# Substitutions in a minibinder against hemerythrin

The binder covered a helical surface of hemerythrin from a Chloroflexota bacterium, where a patch of hydrophobic side chains lay beside a broad stretch rich in glutamate and aspartate. The 87-residue minibinder met this surface mainly through its second and third helices.

Target sequence: MSPPVMFGRRLASGPVRTQGEESRMDAITLLKEDQQKAKTLMTEVAATTERGVKTREQKWTKLLKGLTIHENIEEEIFYPALAQHPKAKDIVLEALEEHHLVDDIVEQLKDTPFDDEHWAAKFKLTKENVEHHIEEEETEMFKISRQVFTTDELEELGASMEASKAGR

Starting binder sequence: MEELERLYRLLSEKLEEAIRAKAAAERGGGAAKKEYLRVMIELFALPRQSRKALIRVKVSGDDSEEAREIKRKFKELREEFVALIKS

Predicted starting complex, target first:
Amino acid sequence: MSPPVMFGRRLASGPVRTQGEESRMDAITLLKEDQQKAKTLMTEVAATTERGVKTREQKWTKLLKGLTIHENIEEEIFYPALAQHPKAKDIVLEALEEHHLVDDIVEQLKDTPFDDEHWAAKFKLTKENVEHHIEEEETEMFKISRQVFTTDELEELGASMEASKAGR
Amino acid sequence: MEELERLYRLLSEKLEEAIRAKAAAERGGGAAKKEYLRVMIELFALPRQSRKALIRVKVSGDDSEEAREIKRKFKELREEFVALIKS
Repeated sequence: MSPPVMFGRRLASGPVRTQGEESRMDAITLLKEDQQKAKTLMTEVAATTERGVKTREQKWTKLLKGLTIHENIEEEIFYPALAQHPKAKDIVLEALEEHHLVDDIVEQLKDTPFDDEHWAAKFKLTKENVEHHIEEEETEMFKISRQVFTTDELEELGASMEASKAGR
Repeated sequence: MEELERLYRLLSEKLEEAIRAKAAAERGGGAAKKEYLRVMIELFALPRQSRKALIRVKVSGDDSEEAREIKRKFKELREEFVALIKS
């Protein structure tokens, strides 16, 4: 649906900004925003120590929830659509392998106590692999995505991913 | 293991459906291509459930014949999934 005012009251007083906001939420913008939040949270988790277990647990839990939702919308919505295009098949398969690697490390981290001396090392591996994955998407995958998707398609994908996140 | 066996059958069936839908889309019009995309979306969603369960089997150290067989079966399905994407 193009403008949000079709069947309801609208806040029309001359300029209407709601259409601009709808246009700005394409798939790439949404994914980049998630990835920036993840980078910030990873920095915060990395700064915790074994002496601050409650803080470490709180920040880790928030990061894990965000990463899980982010991987879900990529694998369930963005990647299948992107994989329809020949230029994107290899980068989608690579990204899936990177998700596998992150998931493997994350499952091991869940079994490691927050005050364990190995927790920080395992989280460092998590952070490094997530950062590598983010870098590959922002330098290659999203570039290819802009070449193969129209603006309208990116906005439709963004709307689908946003709806999926809200239902979580 | 019951959950993994169920997921294996579900993923195997969806992969077969995707192979057929891809063939139809290569010869068909817009409706066939739209159906293929719908099936691919469903196919992409299924591996996450099995991936986490398989990691838990690996971490548990279960080396029974049943665990080895299910891991081998999923490895074969993953190879078929990759081949479908690349084809």

All structures and changes in binding were computed, and none was checked by experiment. Each mutant was made from, and compared with, the template, meaning the best design up to that point.

## R78H

Binder R78, in helix 3, formed a salt bridge with target E97 and lay against target H100, to which it also hydrogen-bonded. Histidine left predicted binding about the same, and the template was retained. H78 kept only a hydrogen bond to target E97, suggesting that the contact with H100 was dispensable.

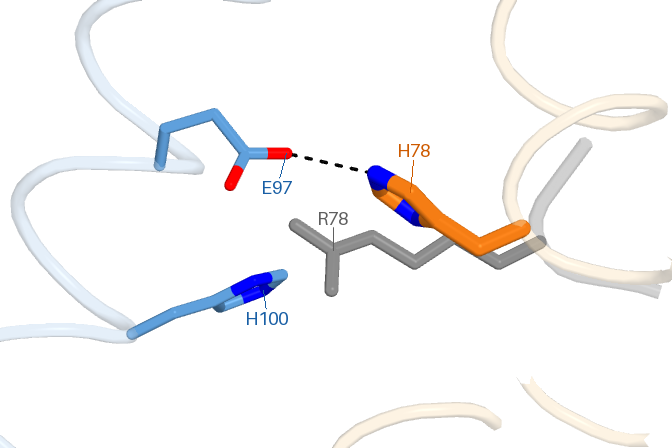
R78H beside target E97 and H100, with the old side chain in gray, the new one in orange and target residues in blue. Dashes in these pictures mark polar contacts in a single prediction; the text goes by what most predictions agree on, which may be fewer bonds.

## R51N

In helix 2, binder R51 formed salt bridges with target E75 and D103 and hydrogen-bonded to target H100. Predicted affinity was lower with asparagine. N51 still touched H100 but made neither salt bridge, and binder R78 lost its hold on H100. A short, neutral side chain probably could not replace a long cation between two carboxylates.

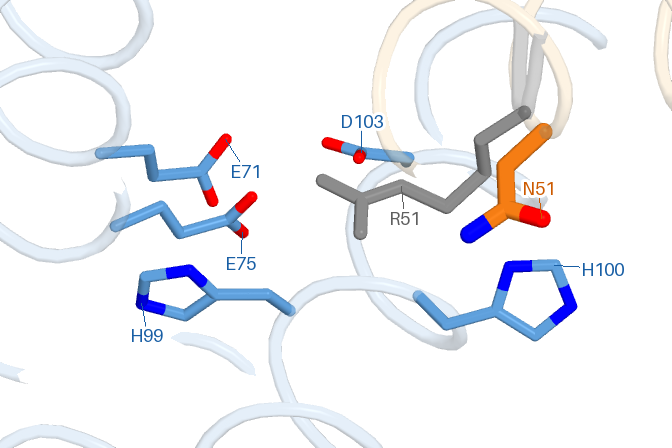
R51N with target E71, E75, H99, H100 and D103.

## A45L

Binder A45, in helix 2, only grazed target E76. Leucine was predicted to impair binding severely. The mutant could not be placed reliably on the target, so its contacts offered no explanation, although a branched hydrophobic group may have fitted poorly beside this acidic surface.

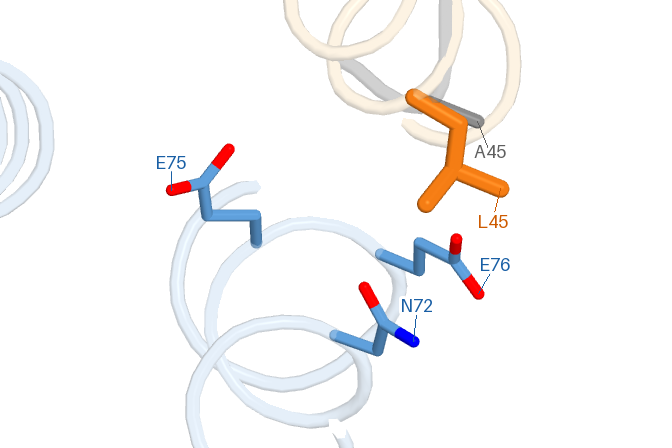
A45L laid onto the template's pose, near target N72, E75 and E76.

## F81I

The ring of binder F81, in helix 3, rested on target L96. With isoleucine, predicted binding was much weaker, and no dependable arrangement of the complex emerged. Since both residues are hydrophobic, the reach or flat shape of the ring probably mattered.

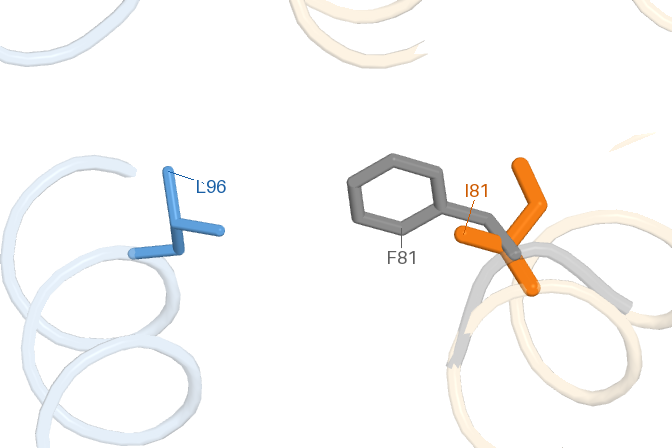
F81I beside target L96.

## I85W

Near the end of helix 3, binder I85 touched target K89 and L93 and made a backbone hydrogen bond to K89. Predicted affinity fell sharply with tryptophan. The binding geometry became uncertain, possibly because the indole ring was too large for the available space.

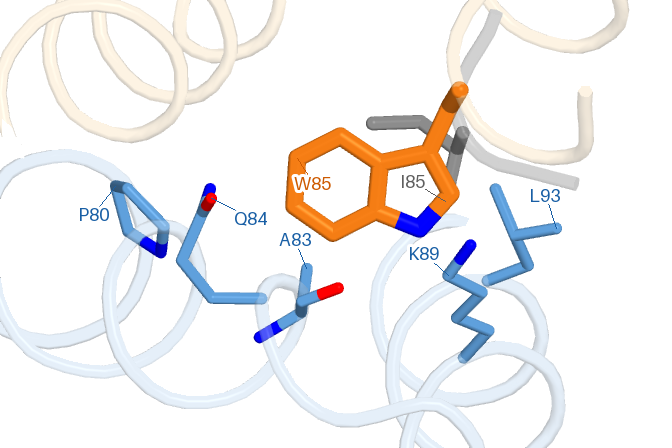
I85W laid onto the template's pose, among target P80, A83, Q84, K89 and L93.

## I85V

The same binder isoleucine, lying against target K89 and L93, was shortened by one carbon to valine. This substitution was predicted to improve binding, and the mutant became the template. V85 kept the backbone hydrogen bond and the contact with L93 but no longer pressed against K89, while binder R48 gained a contact with target E71. A compact hydrophobic residue may have let the helix end settle more easily.

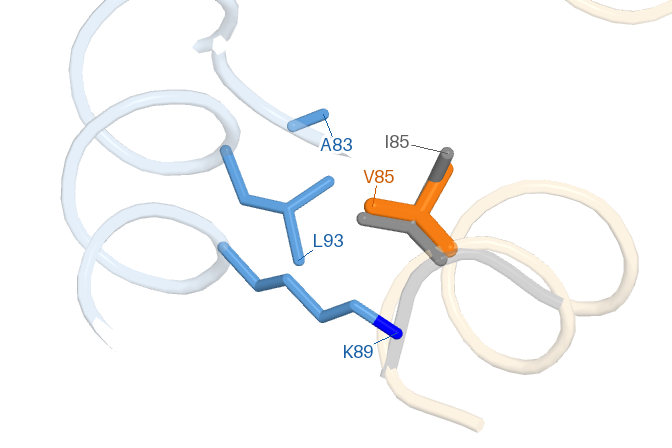
I85V with target A83, K89 and L93.

## R48S

Binder R48, in helix 2, formed salt bridges with target E71, E75 and D103 and a hydrogen bond with target N72. Serine made predicted binding far weaker. No reliable complex was obtained, plausibly because serine had neither the charge nor the length to engage this acidic cluster.

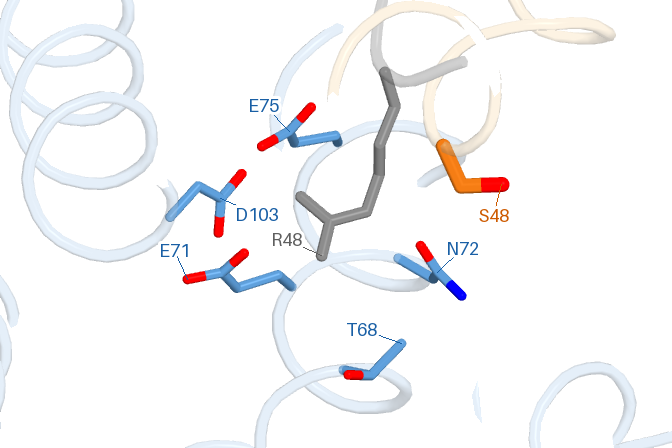
R48S laid onto the template's pose, facing target T68, E71, N72, E75 and D103.

## S87Q

Binder S87, the terminal residue just beyond helix 3, made only marginal contact with target K89 in this template. The glutamine mutant had much lower predicted affinity. Q87 nevertheless made a backbone hydrogen bond to K89, so the contacts did not account for the loss.

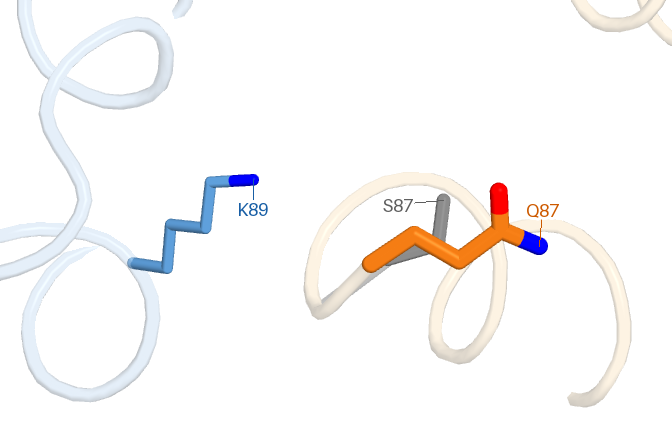
S87Q beside target K89.

## P47E

Binder P47 sat within helix 2 and had no persistent contact with the target. Predicted binding was much stronger with glutamate, which joined V85 in the template. E47 lay near the like charge of target E75, an unlikely source of benefit. Elsewhere, binder Y36 and V59 gained contacts with target Q84 and E107, respectively, while binder R78 ceased to touch target H100. Proline disrupts helical hydrogen bonding, so its removal may have let helix 2 lie better along the target.

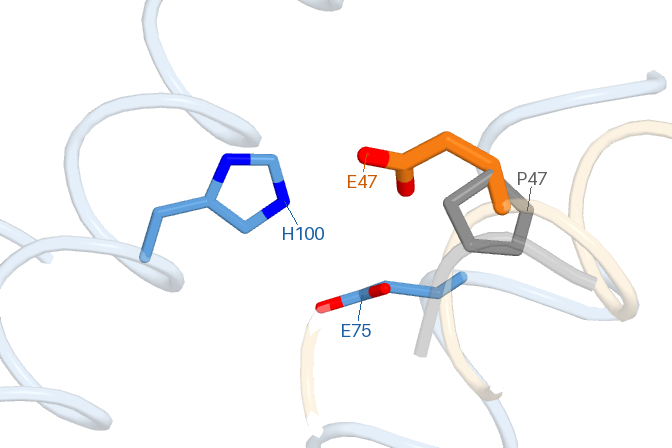
P47E with target E75 and H100.

## K86D

Binder K86, at the end of helix 3, leaned on target L93. Aspartate was predicted to impair binding greatly. D86 still touched L93 but placed a negative charge near target D90. Binder V85 lost its backbone hydrogen bond to target K89 and binder I55 lost contact with target D104, although binder R78 again reached target H100. Charge repulsion probably unsettled this end of the interface.

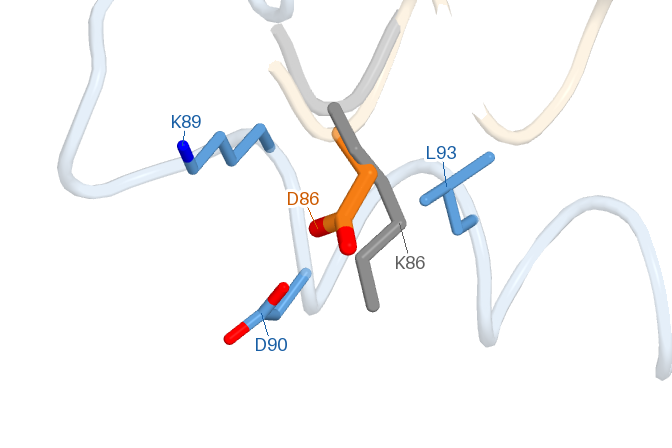
K86D with target K89, D90 and L93.

## L37V

Early in helix 2, binder L37 contacted target Q84. Predicted affinity dropped with valine. V37 retained Q84 and also touched target F7, and binder R48 gained a contact with target E76, so the contacts did not explain the result. The lower helix propensity of valine was one possible cause.

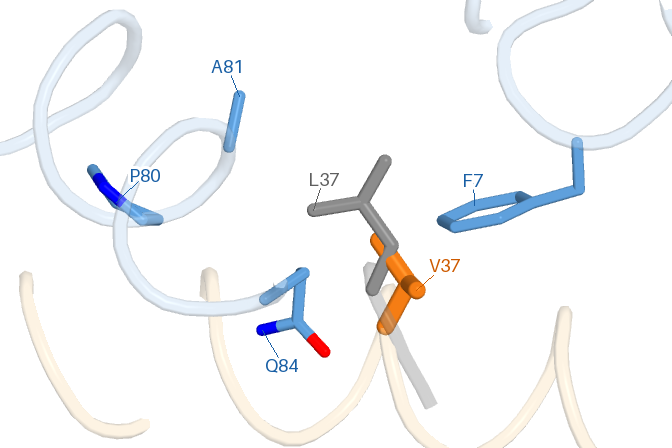
L37V among target F7, P80, A81 and Q84.

## R78K

In this template, binder R78 engaged the target only through its salt bridge with E97. Lysine made little difference to predicted binding and was not carried forward. K78 preserved the salt bridge. Together with the histidine mutant, this suggested that several polar partners for target E97 could serve.

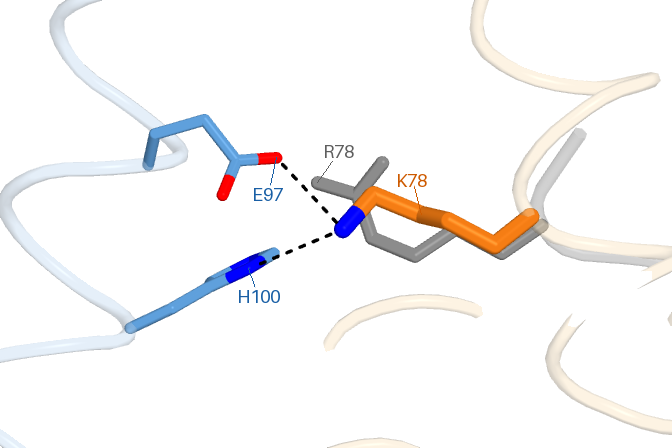
R78K beside target E97 and H100.

## A45K

Binder A45 by now sat against target E76. Predicted affinity was essentially unchanged by lysine, and the template kept alanine. K45 touched E76 without forming a salt bridge. Size alone was therefore an unlikely explanation for the leucine result, and a flexible, charged chain may have been easier to accommodate, although the two mutants came from different templates.

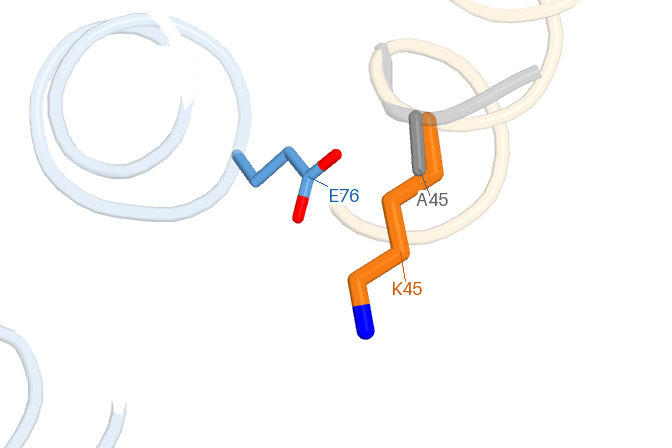
A45K beside target E76.

## F44P

Binder F44, in the middle of helix 2, nestled among target E75, Y79, P80 and V92. Proline weakened predicted binding by a wide margin, leaving no trustworthy placement of the binder. The substitution removed an aromatic anchor and probably distorted the helix, and these effects could not be separated.

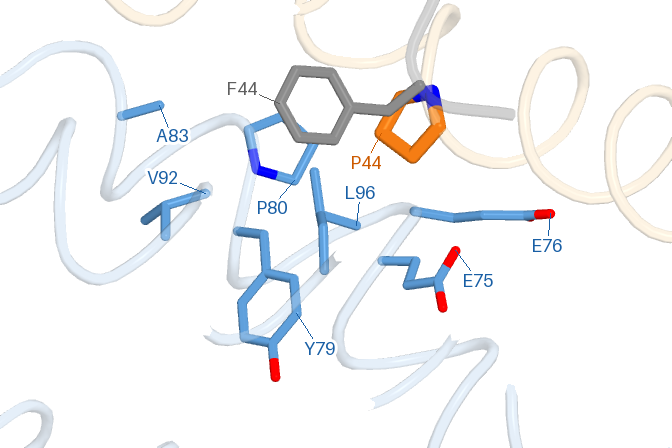
F44P laid onto the template's pose, with target E75, E76, Y79, P80, A83, V92 and L96.

## I41Q

Binder I41, in helix 2, lay against target P80. Predicted affinity was higher with glutamine, and this mutant became the template. Q41 kept the P80 contact, binder L37 now touched P80 as well, and binder R48 regained a salt bridge with target D103. Because glutamine added no contact of its own, the benefit may have come from a small shift in how the helix sat.

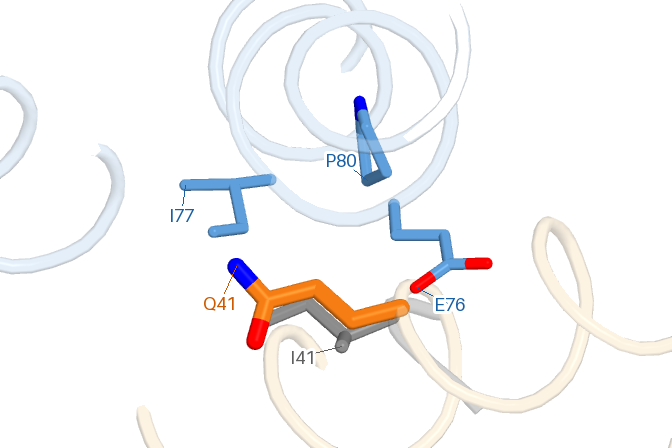
I41Q with target E76, I77 and P80.

## V85R

Binder V85 touched target L93 and hydrogen-bonded through its backbone to target K89. Arginine was predicted to impair binding severely. The mutant had no well-defined position on the target. As with tryptophan, excess bulk was a likely cause, and repulsion from target K89 may have added to it.

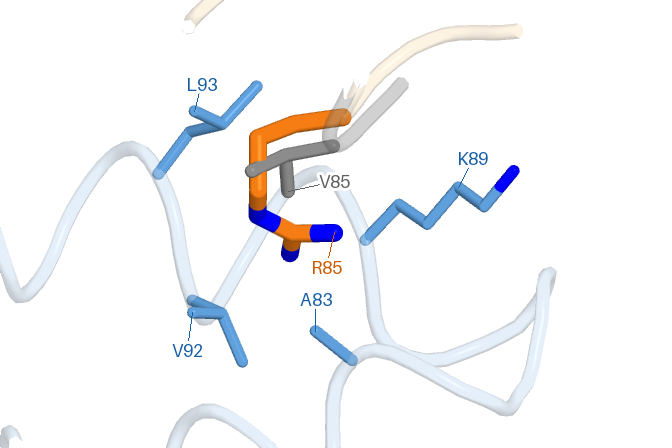
V85R laid onto the template's pose, near target A83, K89, V92 and L93.

## I41Q/P47E/I85V

The best design carried I41Q/P47E/I85V, and its predicted binding was much stronger than that of the starting binder. Its interface was modelled with confidence.

Final binder sequence: MEELERLYRLLSEKLEEAIRAKAAAERGGGAAKKEYLRVMQELFALERQSRKALIRVKVSGDDSEEAREIKRKFKELREEFVALVKS

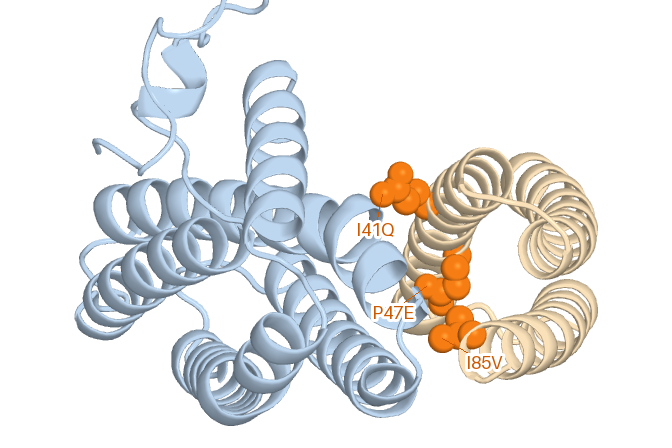
The final complex, with the target in pale blue, the binder in pale orange and the side chains of I41Q/P47E/I85V as orange spheres.

The predictions favored a binder that met the acidic part of this target with long, positively charged side chains: binder R48 against target E71, E75 and D103, and binder R51 against target E75 and D103. On the hydrophobic part they favored aromatic rings, with binder F44 against target Y79, P80 and V92 and binder F81 against target L96. They also favored compact valine at binder position 85, glutamine at 41 and glutamate in place of proline at 47. Binder position 78 tolerated arginine, lysine or histidine opposite target E97, and position 45 tolerated alanine or lysine.

In the binder, the predictions disfavored short, neutral residues at 48 and 51, proline at 44 or 47, isoleucine at 81, bulky residues at 85, and aspartate at 86 near target D90. Leucine at 45, valine at 37 and glutamine at 87 also lowered predicted affinity, for less evident reasons.